# A nanobody against the strands and helices of Sm D2

The binder covered a patch of small nuclear ribonucleoprotein Sm D2 where aromatic and charged side chains lay across several strands, bordered by loops and the N-terminal helices.

Target: MAQAPNPTVDELEKKEEDEYRTGPLSVLTQSVKTNGQVLINCRNNHKLLARVKAFDRHCNMILENVKEMWTEIPKTGKGQKASRPVNKDRFVSKMFLRGDSVIMVLRNPK

Starting nanobody: DVQLQASGGGSVQAGGSLRLSCVASQNIVSKMIMGWYRQVPGSQRERVALIHDDVTDYAGSVEGRFTISRDNAKNSIYLQMNNLKPEDSAVYYCRASGLSDYWGQGTQVTVSS

Modelled complex:
């Protein structure tokens, strides 16, 4: 498996800034630059509202001040039915989010 | 040009320990998501451990046995590998990841029964 030559750090920063100002990762780039929140839909049906400290092209992310949100449908012990969905959340101060868990990243909708 | 140089591989008996080092030629360790991957011939590279700042992530197969760390002043990351098993035998590569990926040349780890 061949490896491409590595650019310098200065060239890396300039090229990445220029390319991703208009490119598909602009939501993450803007979140890091503006310290703004994003909403992340994950494959486990959880959503994360968080600030992005760092990320890479594979959508691996370092998240801060994370509100993790999901919905559960409780099963009753009486075998009776149709409990209403219950919304759950929790706070996580820092976390590593693997990119393979990410479905979609949106700017904070507010 | 960014270069990553991995070292510290070798041969050990099962249950042994090794410590890998990766030195970057540029000041990138504090800025990028750094990590270790490994590859057995005929397979794709697999994630072993990632680090940025004080946040880490490990593959399940190595959690509790391997520890990734960094030294920003030396522009280096490390992988302490304890309780090594024959299935840990592979070429280990360090990687720096941001909007682009940069790979080291790799260092061979061989664990004999």
């Amino acid at each position: 498996m061949a490896q491409a030559p590595n650019p310098t750090v200065d060239e890396l920063e300039k090229k990445e800034e220029d390319e991703y100002r208009t490119g598909p990762l602009s939501v993450l780039t803007q979140s890091v630059k503006t310290n703004g929140q994003v909403l992340i839909n994950c494959r486990n049906n959880h959503k994360l509202l968080a600030r992005v400290k760092a990320f890479d092209r594979h959508c691996n992310m370092i998240l801060e001040n994370v509100k993790e949100m999901w919905t559960e449908i409780p099963k009753t012990g009486k075998g009776q039915k149709a409990s209403r969905p219950v919304n759950k959340d929790r706070f996580v101060s820092k976390m590593f989010l693997r990119g393979d868990s990410v479905i979609m990243v949106l700017r904070n909708p507010k | 040009d960014v270069q990553l140089q991995a070292s510290g591989g070798g041969s050990v008996q099962a249950g042994g320990s090794l410590r890998l080092s990766c030195v970057a030629s540029q000041n990138i360790v504090s800025k990028m998501i750094m990590g270790w991957y490994r590859q057995v011939p005929g397979s794709q590279r697999e994630r072993v451990a990632l680090i940025h700042d004080d946040v880490t992530d490990y593959a399940g197969s190595v959690e509790g046995r391997f520890t990734i760390s960094r030294d920003n002043a030396k522009n280096s990351i490390y992988l302490q590998m304890n309780n090594l098993k024959p299935e840990d035998s592979a070429v280990y590569y360090c990687r720096a990841s941001g909007l682009s990926d940069y790979w080291g040349q790799g260092t061979q780890v061989t664990v004999s029964s």

Numbering is sequential along each chain, with no antibody scheme applied. All structures and effects described here were computed, not measured. Each candidate carried swaps in the binder and was compared with the incumbent, the best design up to that point.

## CDR3 and the flank of CDR2

The first candidate combined D101R and Y102F. D101 had hydrogen-bonded to target H58, while Y102 had no regular partner. For this variant, the interface was predicted to bind far worse. No reliable pose emerged, perhaps because arginine could not replace the aspartate as an acceptor.

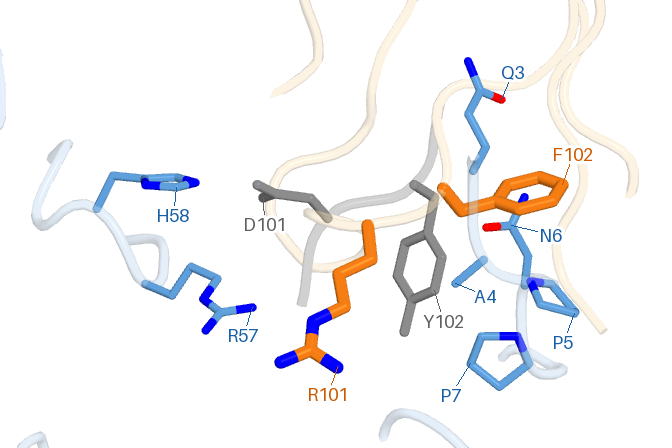
D101R and Y102F overlaid on the earlier pose near target P7, R57 and H58, with old side chains gray, new ones orange and target residues blue. Only one of the repeated predictions is pictured each time, with dashes for its possible hydrogen bonds; a bond that most other predictions lack is treated as absent in the text.

D57T and L99V altered residues resting on target F96 and R98, and on target F55, respectively. Their predicted effect was to weaken binding greatly. The model could not place the binder, so neither swap could be singled out.

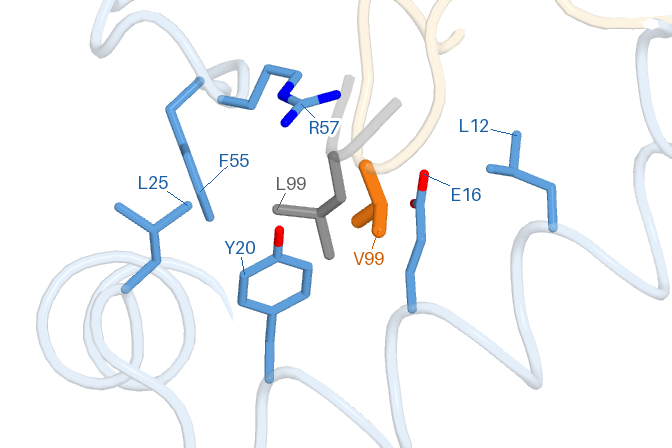
L99V overlaid on the earlier pose near target Y20, L25 and F55.

D57S with D101E revisited the aspartates facing target F96 and R98, and target H58. On the target, this was a probable severe impairment, with no dependable pose. Glutamate kept the charge, so its extra reach or the change at binder position 57 may have mattered.

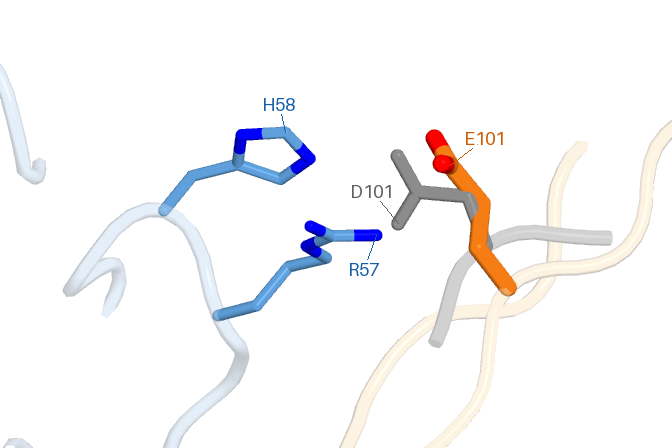
D101E overlaid on the earlier pose beside target R57 and H58.

S100R and Y102I replaced a serine that grazed target R57 and the unengaged tyrosine. The pair was predicted to improve binding and entered the incumbent. R100 lay against target P7, L12 and K15, and I102 against target N6, P7 and L12. Binder L99 gained target E19 and binder W103 a backbone hydrogen bond to target N6, although binder D54 lost its salt bridge to target K94. Recruiting the target's N-terminal segment probably outweighed that loss.

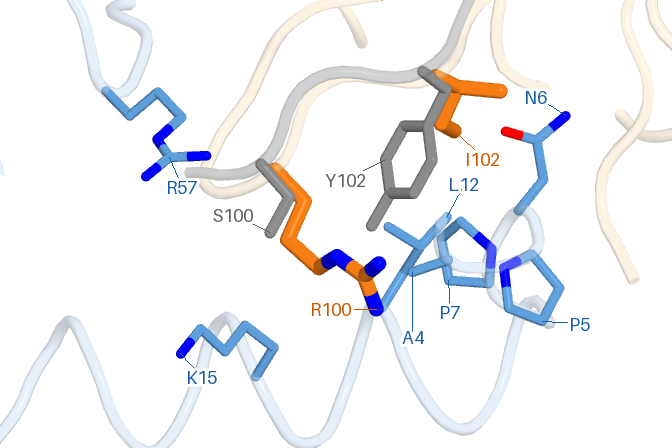
S100R and Y102I among target N6, P7, L12, K15 and R57.

## The strand face and its edge

Q26L and I33L changed CDR1, where Q26 touched target V9 and I33 sat among target F55, D56, N60 and F96. For this variant, the modelled interface bound far worse, and no pose was convincing. Leucine's different branching may have fitted I33's site poorly, though Q26L could have contributed.

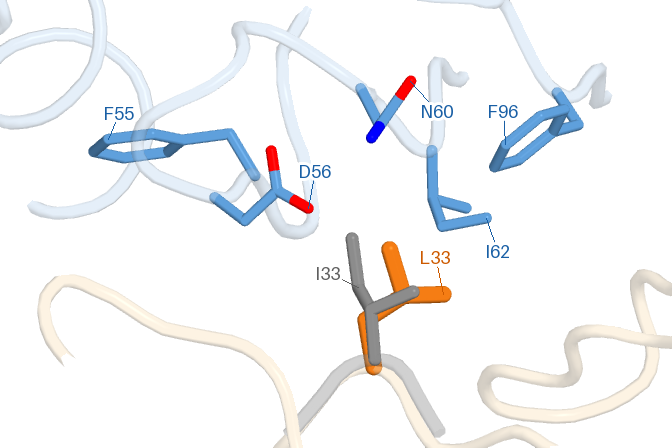
I33L beside target F55, D56, N60 and F96.

V55Y came with D57N. V55 had nestled against target I62, K94, M95 and F96, and D57 against target F96 and R98. What the pair did to predicted binding was weaken it sharply. The placement became uncertain, plausibly through crowding by tyrosine or loss of the negative charge.

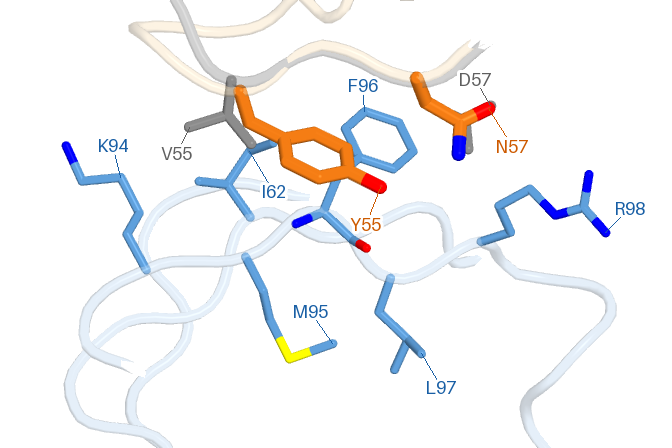
V55Y and D57N overlaid on the earlier pose near target I62, F96 and R98.

S97K and G98H replaced a serine hydrogen-bonded to target D56 and a glycine paired backbone to backbone with target R57. The verdict was a probable major impairment. No trustworthy pose remained, and such a close approach may have left little room for large side chains.

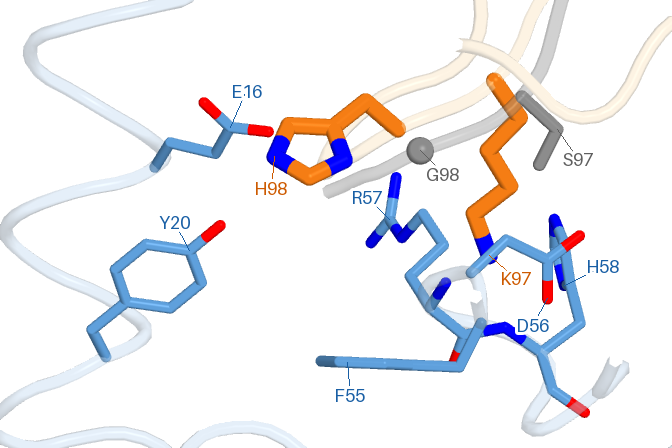
S97K and G98H overlaid on the earlier pose near target D56, R57 and H58.

D57S and G98A altered the contact with target F96 and R98 and the glycine bonded to target R57. Together they were predicted to weaken binding greatly, leaving no settled pose. Even a methyl might disturb the backbone pairing, but D57S confounded that reading.

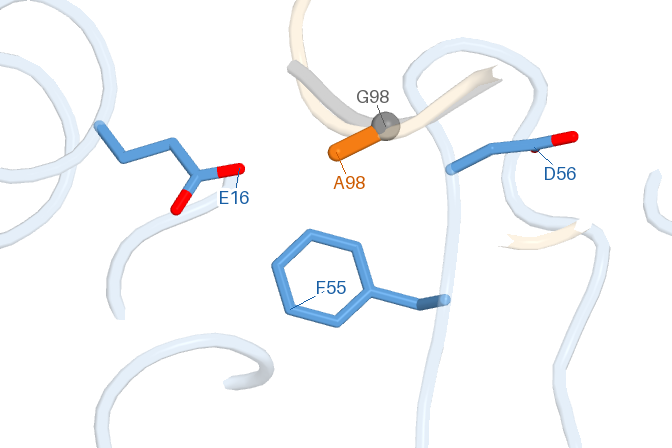
G98A near target E16, F55 and D56.

## The helices and the polar rim

L99F enlarged a leucine that now lay along target K15, E16, E19 and Y20. For this variant, the interface was predicted to bind better, and it became the incumbent. F99 packed against target E16, Y20 and F55 and made a backbone hydrogen bond to target R57. The ring apparently bridged the helix and strand aromatics better than leucine had.

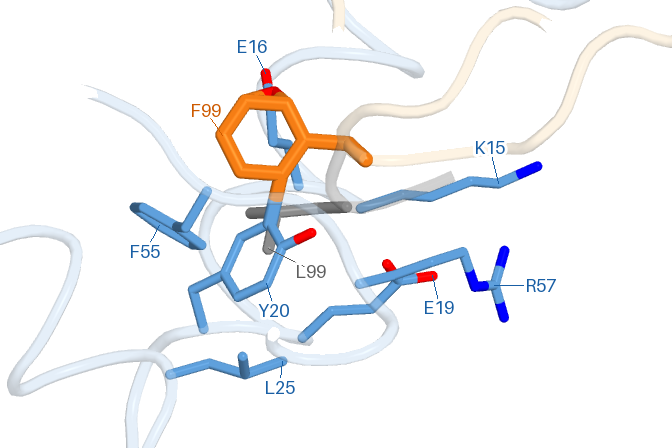
L99F among target E16, Y20, L25, F55 and R57.

D57V and R95K changed residues then forming salt bridges with target R98 and D56, respectively. Their computed effect was to weaken binding drastically, and no reliable pose was found. Valine could not pair with a charge, and lysine may have lacked arginine's reach.

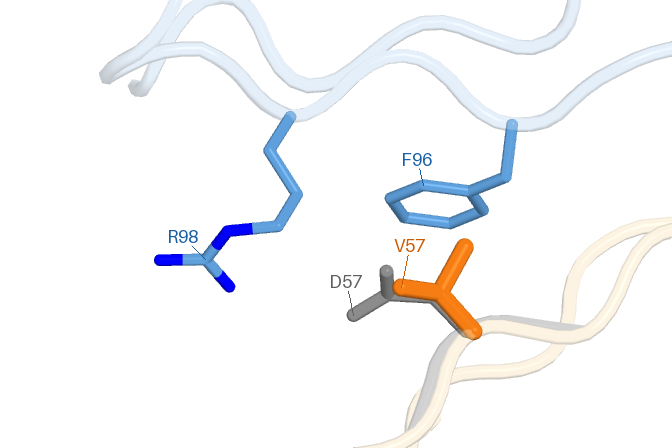
D57V overlaid on the earlier pose beside target F96 and R98.

I33H and D101W put rings in place of the isoleucine against target F55 and F96 and the aspartate bonded to target H58. This was a probable severe impairment. The model gave no firm placement, and either ring could have been too bulky.

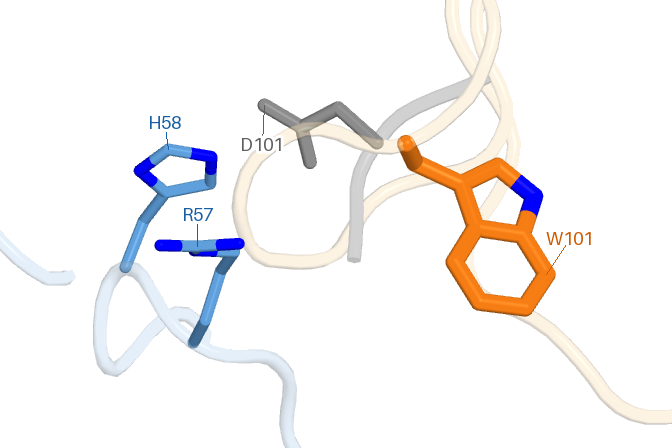
D101W overlaid on the earlier pose beside target R57 and H58.

V55L and G98D altered the valine on target I62, K94, M95 and F96 and the glycine paired with target R57. They were predicted to weaken binding heavily. With no credible pose, the cause stayed unresolved.

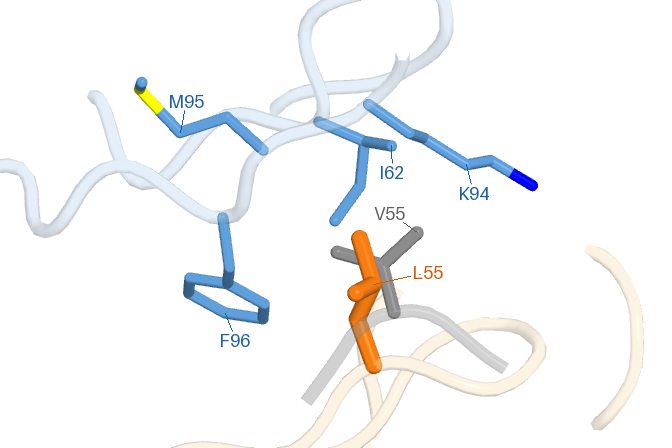
V55L beside target I62, K94, M95 and F96.

## Around target F96 and I62

V55L was then made alone, at the same site over target I62 and F96. For this variant, the modelled interface bound worse. Leucine kept the valine's partners, while binder D53 moved away from target K53 and E64, hinting that extra length nudged CDR2. The milder loss suggested that G98D had done additional damage in the preceding pair.

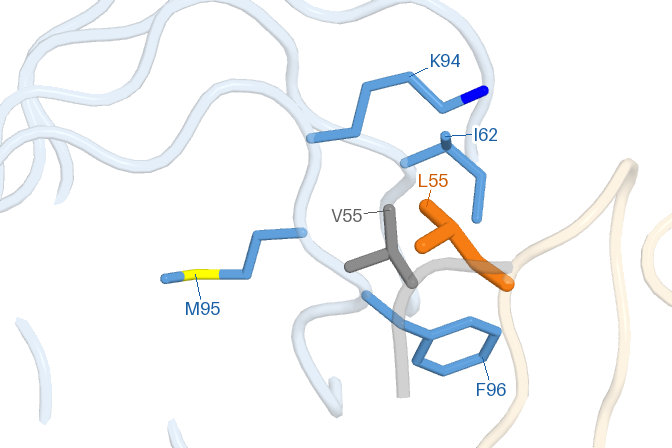
V55L alone against target I62, K94, M95 and F96.

V55T and F99A changed that valine and the ring against target E16, Y20 and F55. What they did to predicted binding was weaken it. T55 retained only target F96, A99 only target Y20, and binder D53 again left target K53 and E64. Reduced hydrophobic packing at either site could explain the loss.

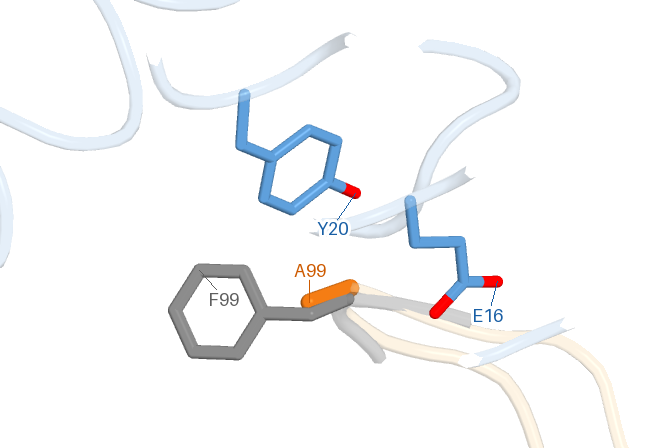
F99A near target E16 and Y20, with the old binder laid onto the new pose.

I33T shortened the side chain seated among target F55, D56, N60 and F96. On the target, it was a probable major impairment, without a dependable pose. Threonine kept the branching but was smaller and polar, suggesting that the site needed isoleucine's full nonpolar shape.

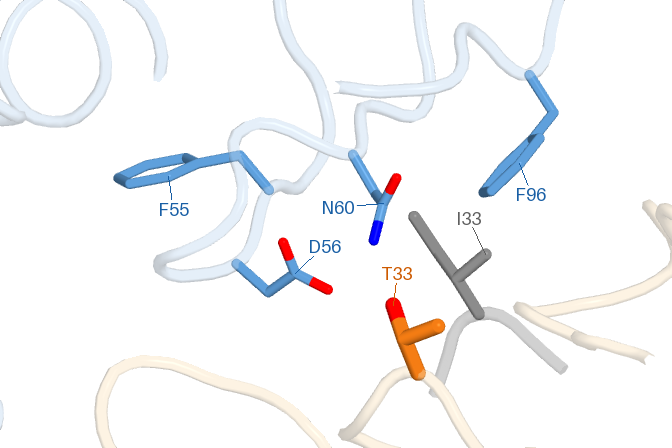
I33T beside target F55, D56, N60 and F96.

L50M and I102Y replaced a leucine on target F96 and an isoleucine that no longer had a steady partner. The pair was predicted to improve binding and was carried forward. M50 reached target N60 as well as F96, and the restored Y102 packed on target L12 and hydrogen-bonded to target E13. Binder Q26 gained a hydrogen bond to the backbone of target V9, and binder I28 packed against that valine. Methionine's reach and tyrosine's hydroxyl may both have helped.

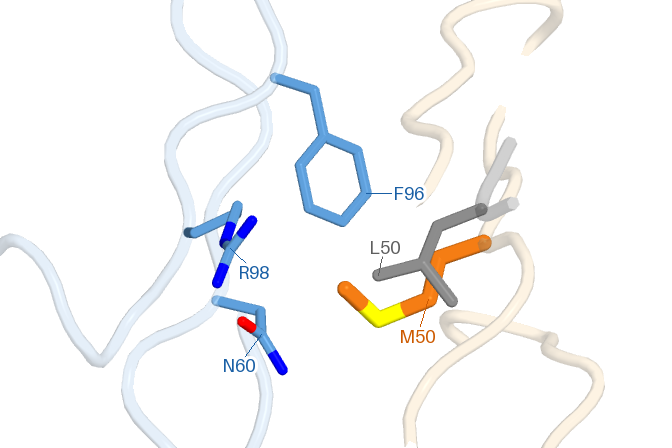
L50M beside target N60, F96 and R98.

D57L and D101F made hydrophobic the aspartates facing target F96 and R98, and target H58. For this variant, the interface was expected to bind far worse. No secure pose appeared, consistent with either site needing its carboxylate.

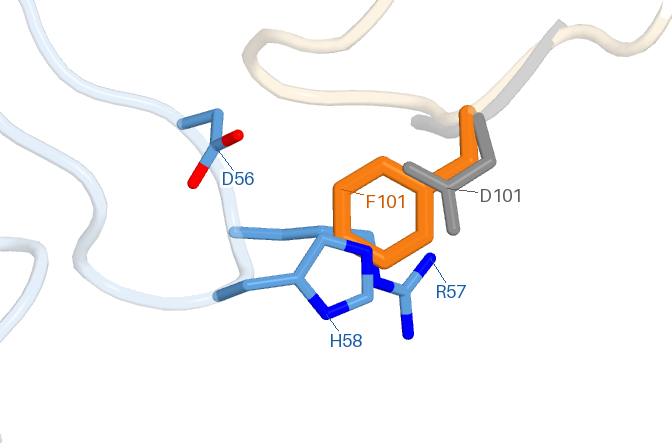
D101F overlaid on the earlier pose near target D56, R57 and H58.

D57Y alone changed the aspartate against target F96 and R98. Its predicted effect was to weaken binding greatly, again leaving the pose undefined. Like every other replacement there, it removed an acid beside the target's arginine, a plausible common cause, although bulk may also have mattered.

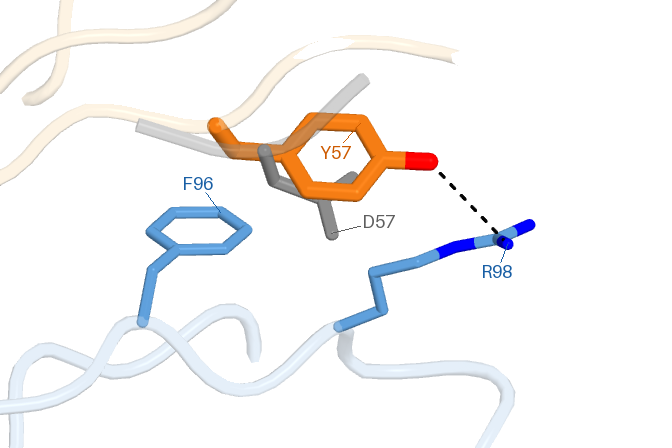
D57Y beside target F96 and R98.

H52F and D53N replaced a histidine on target A54 and I62 and an aspartate now salt-bridged to target K94, near target E64. The result was a probable large impairment. F52 kept the histidine's partners, N53 had no steady contact, and binder D54 took over the salt bridge. Binder I28, M50 and V55 lost target V9, N60 and M95, respectively. The binder may have shifted, but these changes did not fully explain so large a loss.

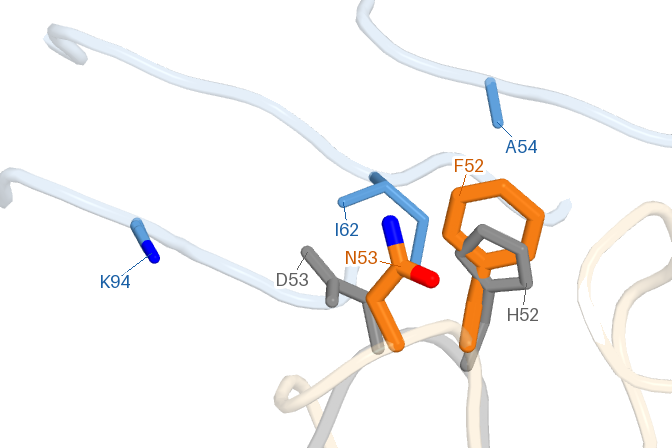
H52F and D53N near target A54, I62 and K94.

## The whole interface

The best design carried L50M, L99F and S100R. It was predicted to bind far better than the start, with moderate confidence in the modelled interface.

Final nanobody: DVQLQASGGGSVQAGGSLRLSCVASQNIVSKMIMGWYRQVPGSQRERVAMIHDDVTDYAGSVEGRFTISRDNAKNSIYLQMNNLKPEDSAVYYCRASGFRDYWGQGTQVTVSS

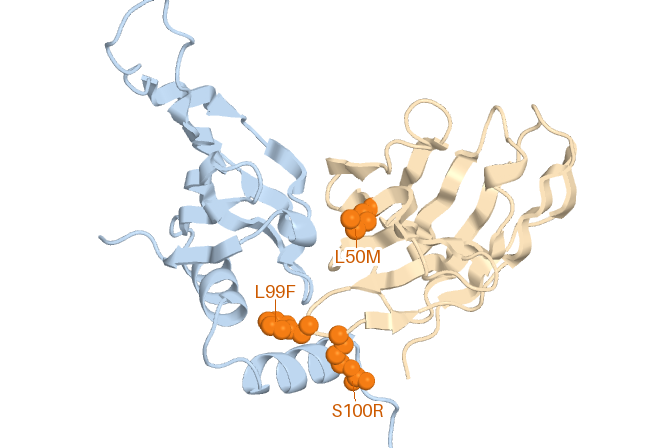
The final complex, with the target pale blue, the binder pale orange and side chains differing from the start as orange spheres.

The predictions favored closely fitted nonpolar side chains on the target's strands: binder I33 against target F55 and F96, and binder V55 against target I62 and F96. Toward the helices they favored an aromatic at binder position 99, spanning target Y20 and F55. Binder M50, R100 and Y102 extended the contact, though each was supported only by paired swaps.

Around that core, the favored designs kept binder D57 beside target R98, binder R95 and S97 on target D56, binder G98 against the backbone of target R57, and binder D101 on target H58. They also retained binder H52 and D53 on the target's strands. The clearest things to avoid were a smaller polar residue at binder position 33, a longer one than valine at 55, and an aromatic at 57. Mostly paired evidence also argued against any other replacement of binder D57 or D101, and against adding a side chain to binder G98.